The most distinctive residue of this site was the target's only tryptophan, set on a strand between a methionine-bearing loop and a greasy helix, with a cluster of lysines and arginines farther along. The target was a PPOX class F420-dependent oxidoreductase from the Terrabacteria group, and the starting design was an 86-residue minibinder with three helices.

Target sequence: MINLKQFEKQQYMSVETYRKTGEAVRTPVWFIESNGEFLFNTEETSAKVKRIRRNPAVKIAPCDMRGELKGEFISGTARFLSPEETASAKKIYANKYGLMGKLFELMGNSRKSARVFLSVKPDEGIG

Starting design: DDELEREMREIAREFIEQIRNGNMTLESLIDEIAPQFMNEALSYIEDNADDDDDDSDDDDLYDFVSDILQFLSKFLPIFFELFDNQ

This is the structural model for those sequences.
């Protein structure tokens, strides 16, 4: 049984993605939980998006904003959200992150580059 | 330009209201904003370091960090202007 409780009341999770060489890269992200999946957003041009497009197998663990782990990594599969799913996710983000979330959203909107929303579904076979 | 500044003022007023109501302090707000924006910039830098992609990453990295700094350079003066006029 995967311990999903470790993500409760957490602000950040570490997302582990992999270079072509197999080397792990861990980056802390804000996240929300929805229906047993863990959603985050990032710059479309970021290296983690390129890594995920090549290999959607990832690992996630709760962490602080500097990436210090607060739990254990679990395996999952990343996918990109549809526009409807993205709109729904933004509402949950607003509730979770309050005024700081609004400020970050404004900063993102002031840029011309796009942000993408992804979901990490914990791997099947354990649950 | 004018729309971005108006939205910055609205968000700044909401933060100031939280301080007025005792829901946060100015010190705690500053301690939250600076690390959050710095972490966003550092995480982007670290994520894109040593990637196999060739030329575009350097331009994107510079633009991303510059945009964060420019955003803060506009927001903080607006915030303190409104805070001083409370």
């Amino acid at each position: 049984m995967i311990n999903l409780k470790q993500f409760e009341k957490q602000q950040y999770m570490s997302v582990e993605t992999y270079r072509k060489t197999g080397e792990a890269v861990r980056t802390p992200v804000w996240f929300i939980e929805s229906n047993g999946e863990f959603l985050f957003n990032t710059e479309e041009t970021s290296a983690k998006v390129k890594r995920i497009r090549r290999n959607p197998a990832v690992k996630i663990a709760p962490c602080d904003m500097r990436g210090e782990l607060k739990g254990e990594f679990i395996s999952g599969t990343a996918r990109f959200l549809s526009p409807e799913e993205t709109a729904s996710a933004k509402k949950i983000y607003a509730n979770k992150y309050g005024l700081m979330g609004k400020l970050f959203e404004l900063m993102g909107n002031s840029r011309k580059s796009a942000r993408v929303f992804l979901s990490v579904k914990p791997d099947e076979g354990i649950g | 330009d004018d729309e971005l500044e108006r939205e910055m003022r609205e968000i700044a007023r909401e933060f100031i209201e939280q301080i007025r109501n005792g829901n946060m302090t100015l010190e705690s707000l500053i301690d939250e904003i600076a690390p959050q924006f710095m972490n966003e910039a550092l995480s982007y830098i670290e994520d894109n370091a040593d990637d196999d992609d060739d030329d575009s990453d350097d331009d994107d990295l510079y633009d991303f960090v510059s945009d964060i700094l420019q955003f803060l350079s506009k927001f903080l003066p607006i915030f303190f202007e409104l805070f001083d006029n409370q």

All structures and outcomes here came from computer modelling, and none was tested at the bench. Every mutation was made in the binder, and each design was compared with the best one so far, the template.

## Design 1

The predicted outcome of Met8Ile, Ile11Phe, Pro35Leu and Phe64Tyr was a large loss of engagement with the target. In the template, binder Ile11 lay against target Lys102, Leu103 and Leu106, while binder Met8 grazed Leu106. Positions 35 and 64 met the target's Met65 and its Glu43 and Arg111, respectively. The variant could not be placed reliably, so crowding by Phe11 was only one possible explanation.

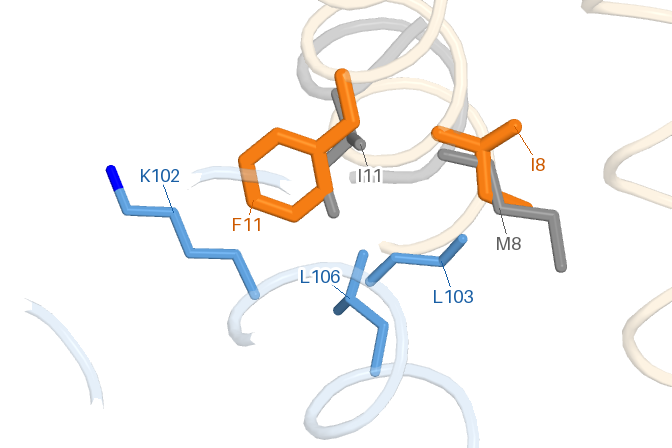
Ile11Phe and Met8Ile near target Lys102, Leu103 and Leu106, with old side chains gray, new ones orange and target residues blue. Each close-up shows one of several predicted models, with close polar atoms joined by dashes; the text follows the consensus of the predictions, so the two can differ.

## Design 2

When Phe15Trp, Glu32Met, Leu42Ile and Ala49Leu were introduced into the template, predicted binding held about steady. Trp15 covered the same target residues as the phenylalanine (Leu99, Met100 and Leu103), suggesting room for a larger ring, and Met32 stayed on target Met100. Position 42 had no lasting contact either way, while Leu49 gave up a backbone hydrogen bond to target Arg19. The template was kept.

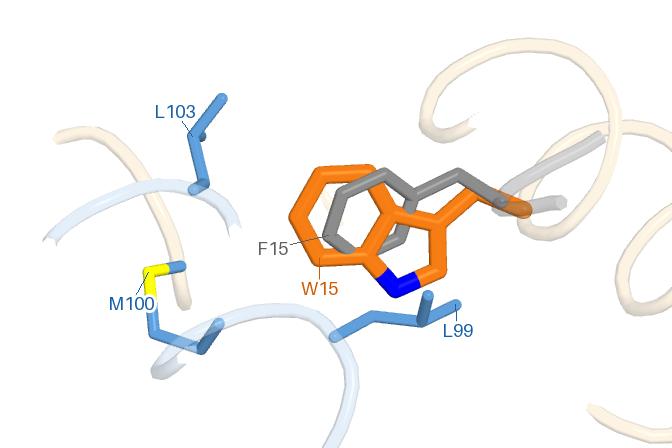
Phe15Trp beside target Leu99, Met100 and Leu103.

## Design 3

The variant with Ile30Leu, Pro35Ala, Asp52Glu and Pro77Asp gained predicted affinity and became the template. The contacts hardly explained why. Positions 30 and 77 stayed clear of the target, Ala35 met target Met65 as the proline had, and loop position 52 traded a faint touch on target Lys20 for one on Arg19. Removing prolines from helices 2 and 3 may have steadied the binder itself.

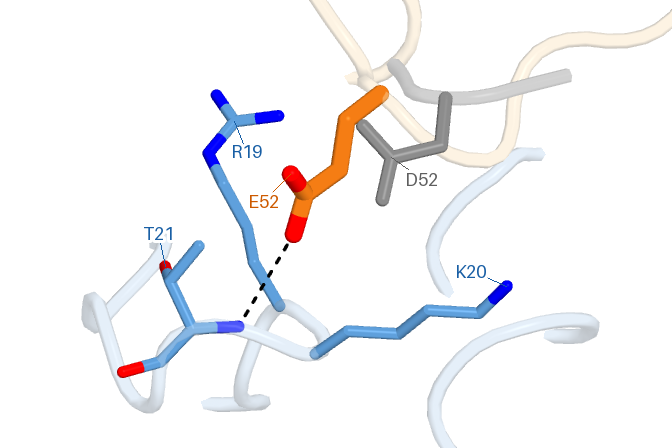
Asp52Glu near target Arg19, Lys20 and Thr21.

## Design 4

For Leu4Phe, Phe15Ala and Asp67Thr, the modelled outcome was weaker engagement. Phe4 kept the leucine's contacts with target Leu106 and Ser110. Ala15, however, only brushed target Leu99, where the ring had covered both Leu99 and Met100. On helix 3, Thr67 touched target Ser110 and Arg111 but could not replace the aspartate's salt bridge to Arg111. Either the lost nonpolar surface or the lost charge could have been responsible.

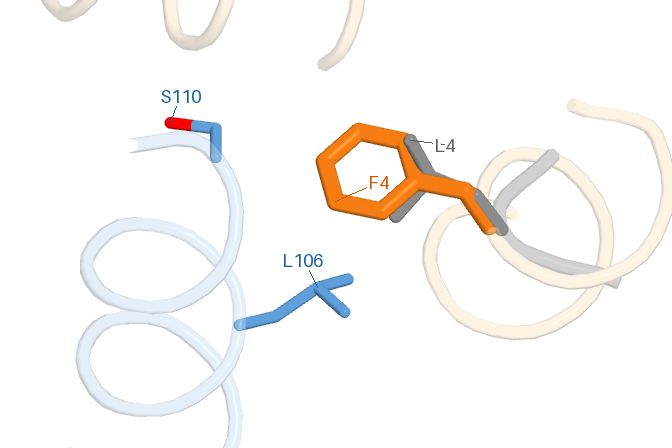
Leu4Phe beside target Leu106 and Ser110.

## Design 5

With Leu29Glu, Asp55Val and Phe75Lys in the template, predicted binding declined sharply. No dependable complex emerged, leaving only the old contacts as clues. Binder Phe75 had rested on target Leu103, Leu29 had skimmed target Met100, and Asp55 had paired with target Lys50. Putting charges beside a greasy patch while removing one from a salt bridge was plausibly a poor trade.

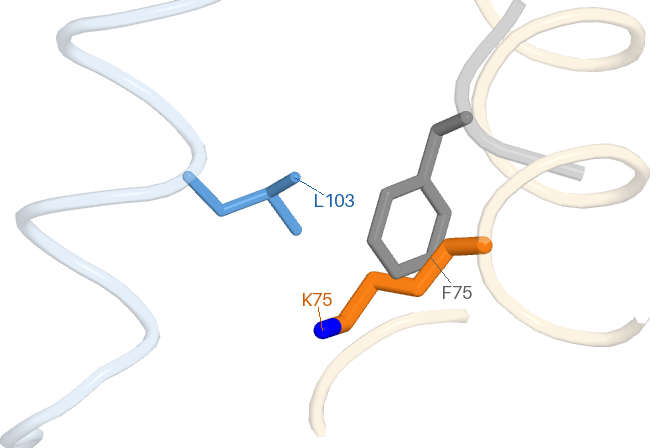
Phe75Lys near target Leu103.

## Design 6

The Asn39His and Glu40Ile variant showed a predicted affinity gain, and both helix 2 mutations were carried forward. The asparagine had only grazed target Tyr12, Pro28 and Met65, whereas the histidine ring settled against all three and hydrogen-bonded to the Met65 backbone. Ile40 gave up a salt bridge to target Arg115 but offered target Phe104 a fully nonpolar neighbour. Binder Ser43 also gained a hydrogen bond to the target's Pro28 backbone. Both mutations seemed to suit their surroundings, though neither was tried alone.

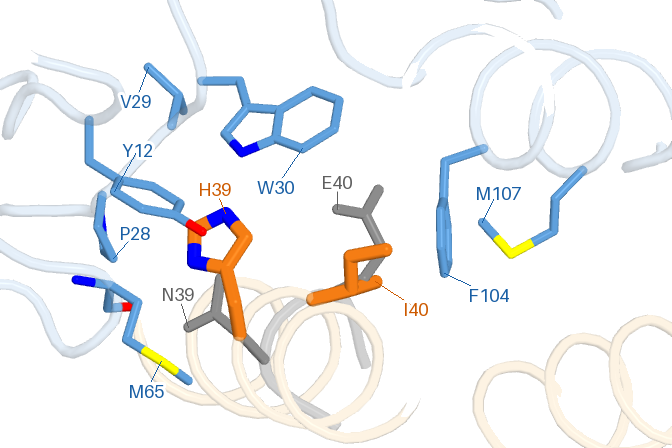
Asn39His and Glu40Ile among target Tyr12, Pro28, Trp30, Met65 and Phe104.

## Design 7

The computed result of Glu14Phe, Ile33Thr, Phe37Met and Leu42Phe was a loss of engagement. Phe14 stayed on target Leu99 but lost the salt bridge to Lys102. Binder Ile33 had pressed against target Met100 and Leu103, while the smaller, more polar threonine just reached Met100 and Phe104. Position 37 remained marginal, and Phe42's closer contact with target Arg66 apparently did not make up the difference.

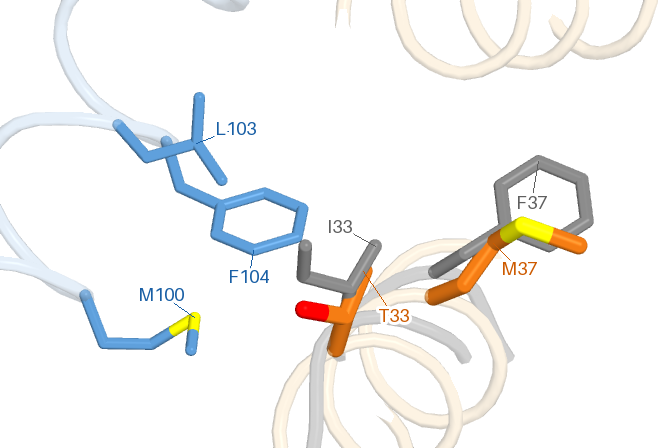
Ile33Thr and Phe37Met near target Met100, Leu103 and Phe104.

## Design 8

When Glu14Ile and Phe71Trp went into the template, modelled binding declined. On helix 3, Trp71 kept the contacts with target Leu103, Leu106 and Met107 and added a hydrogen bond to Ser110. Ile14 still touched target Leu99, but the salt bridge to Lys102 was gone again. That missing charge pair was one suspect, and a shift caused by the larger ring was another, since binder Ser43 and Leu72 also lost contacts.

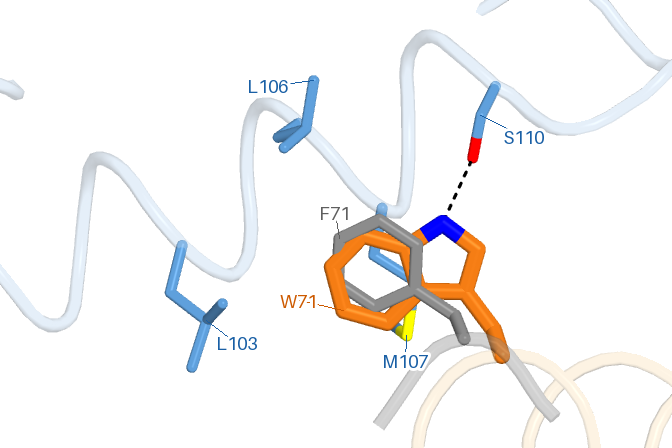
Phe71Trp beside target Leu103, Leu106, Met107 and Ser110.

## Design 9

The variant carrying Gln18Val, His39Tyr and Asn48Trp lost predicted affinity. Positions 18 and 48 had little contact before or after. Tyr39 lay against target Met65 and Arg66, abandoning Tyr12, Pro28 and the histidine's backbone hydrogen bond. Binder Ser43 lost its hydrogen bond too, suggesting that tyrosine was too long for the spot histidine had filled.

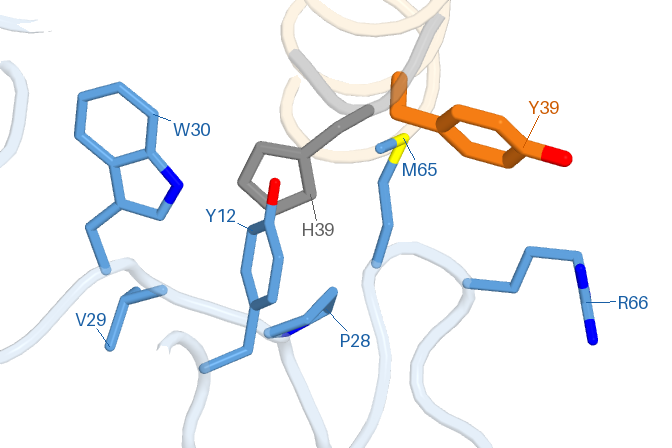
His39Tyr among target Tyr12, Pro28, Met65 and Arg66.

## Design 10

Phe15Gln, Glu32Pro, Glu46Ile and Phe75Tyr brought a large predicted loss of engagement. Gln15 reached target Leu99 but no longer Met100 or Leu103. Pro32 nearly let go of target Met100, and a proline there may also have distorted helix 2. Ile46 lost the glutamate's faint contacts, while Tyr75 stayed on target Leu103. As with Ala15, losing the ring probably left the greasy patch poorly covered.

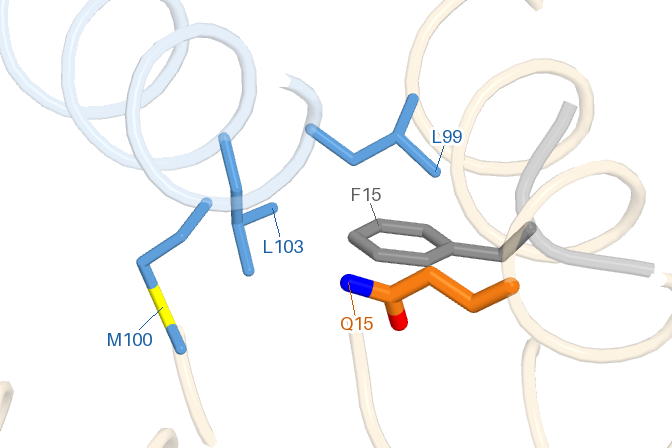
Phe15Gln near target Leu99, Met100 and Leu103.

## Design 11

Once Glu7Gln, Ile40Val, Glu46Ile and Phe64Leu were introduced, computed binding stayed about level, and the template was retained. Gln7, Val40 and Leu64 kept their respective target partners, Leu106, Phe104 and Arg111. Ile46 now leaned on target Thr27, where the glutamate had only skimmed the strand. These positions appeared tolerant, and Glu46Ile alone seemed unlikely to explain the previous result.

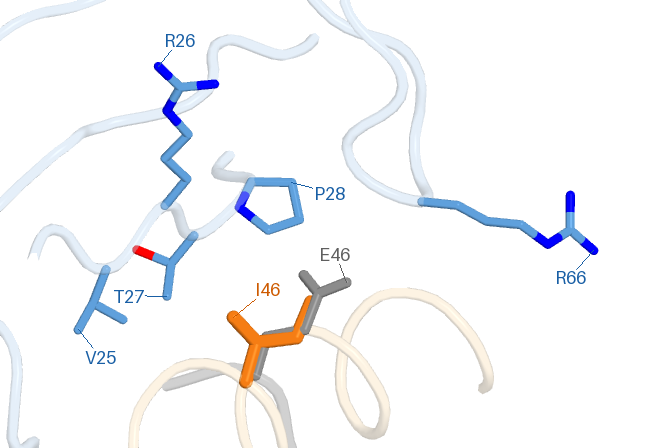
Glu46Ile near target Val25, Arg26, Thr27, Pro28 and Arg66.

## Design 12

The Gln36Pro and Phe64Leu variant suffered a large drop in predicted affinity. Binder Gln36 had hydrogen-bonded to target Tyr12 and Trp30 while lying against Trp30 and Phe104. Proline kept only the Phe104 contact, and nearby binder His39 lost its hydrogen bond. Leu64 still met target Arg111 and had just been tolerated, so the proline was the likelier cause, through lost bonds or a bent helix.

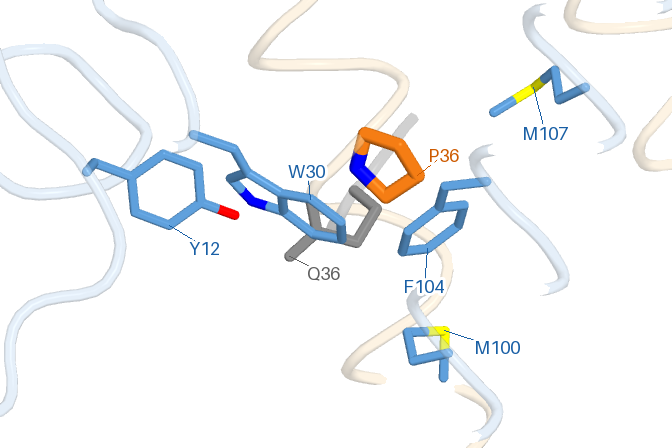
Gln36Pro among target Tyr12, Trp30 and Phe104.

## Design 13

The expected outcome of Glu14Val, Gln36Glu and Phe71Tyr was poorer engagement. Glu36 reproduced the glutamine's contacts, although burying a charge there could have carried a cost. Val14 lacked the salt bridge to target Lys102. Tyr71 kept target Met107 and hydrogen-bonded to the Ser110 backbone, but left Leu103 and Leu106. As with Trp71, an added hydrogen bond came without an overall gain.

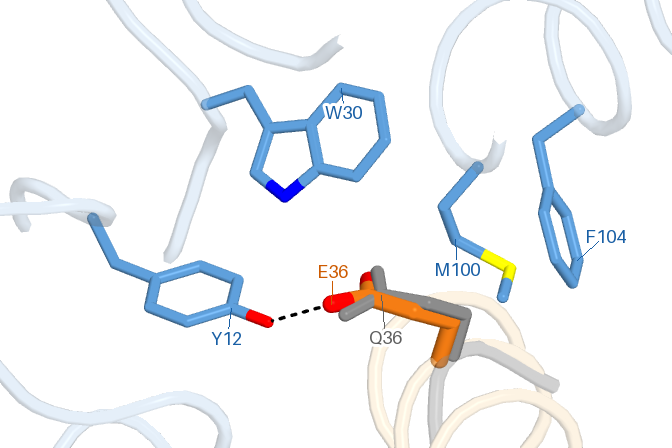
Gln36Glu among target Tyr12, Trp30, Met100 and Phe104.

## Design 14

When Ser43Tyr and Asp67Trp were introduced, predicted binding weakened. The serine had sat against target Pro28 and hydrogen-bonded to its backbone. Tyrosine touched target Thr27 and Pro28 but bonded to the Arg66 backbone instead. Trp67 lay on target Ser110 and Arg111 without the salt bridge, much as Thr67 had. The extra bulk apparently did not repay the polar interactions it displaced.

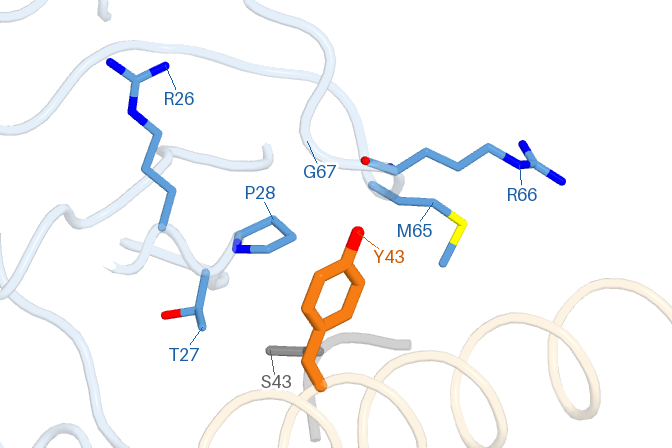
Ser43Tyr near target Thr27, Pro28, Met65 and Arg66.

## Design 15

The variant with Glu46Leu, Asp63Asn and Phe64Leu gained predicted affinity and became the template. Leu46 rested on target Pro28, replacing the glutamate's scattered, faint contacts. Asn63 still only brushed target Arg111, and Leu64 kept its contact with that arginine. A nonpolar fit to the proline ring was the most visible explanation, but it was not isolated, and isoleucine had not reached Pro28 in the same way.

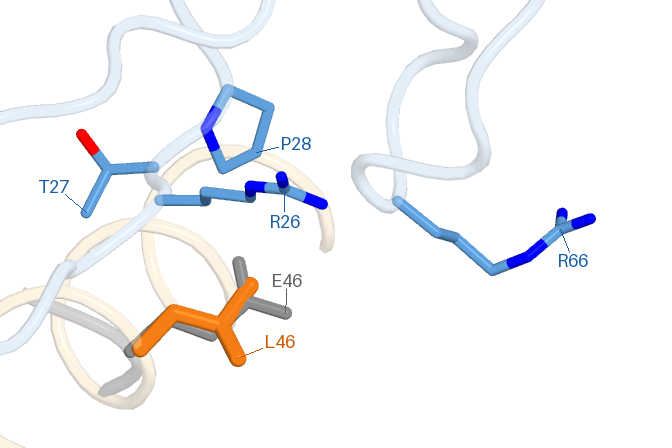
Glu46Leu near target Arg26, Thr27, Pro28 and Arg66.

## Design 16

The modelled outcome of Ile11Val, Leu46Lys and Asp47Leu was a large loss of engagement. Val11 kept its partners, while Lys46 left target Pro28 to hydrogen-bond with the Arg66 backbone. Binder Asp47, at the end of helix 2, had formed salt bridges with target Lys48 and Arg51 and hydrogen bonds to the backbones of target Ala47 and Lys48. Leucine retained only a contact with target Thr27. Dismantling that network and adding positive charge beside a basic surface probably explained much of the decline.

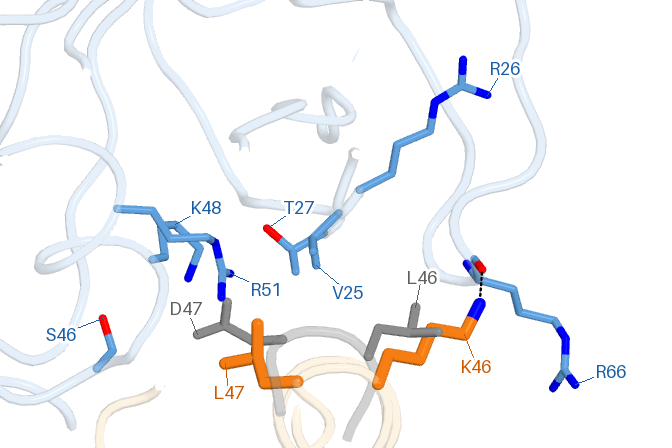
Asp47Leu and Leu46Lys near target Thr27, Lys48, Arg51 and Arg66.

## What the predictions favored

Design 15 was the best overall, with a confidently modelled interface and far better predicted binding than the start. It combined Ile30Leu, Pro35Ala, Asn39His, Glu40Ile, Glu46Leu, Asp52Glu, Asp63Asn, Phe64Leu and Pro77Asp.

Final sequence: DDELEREMREIAREFIEQIRNGNMTLESLLDEIAAQFMHIALSYILDNADDEDDDSDDDDLYNLVSDILQFLSKFLDIFFELFDNQ

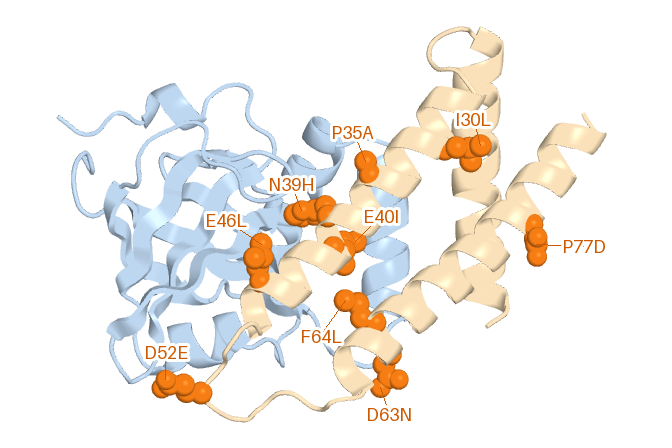
The final complex, with the target pale blue, the binder pale orange and side chains that differ from the start as orange spheres.

Because mutations always came in groups, each preference was an inference. Over the target helix running from Leu99 to Met107, the predictions favored nonpolar cover from binder Ile11, Ile33, Phe71 and Phe75, an aromatic ring at 15, and isoleucine or valine at 40. Along the target's strands they favored a precise fit, with binder Gln36 bonding to Tyr12 and Trp30, His39 between Tyr12, Pro28 and Met65, and a small Ser43 and nonpolar Leu46 against Pro28.

The target's basic residues were best matched by acids: binder Asp47 with Lys48 and Arg51, Glu14 with Lys102, Asp55 with Lys50, and Asp67 with Arg111. The predictions argued against removing those charges, putting small or polar side chains on the greasy patch, using tyrosine at 39 or 43, and placing proline in helix 2.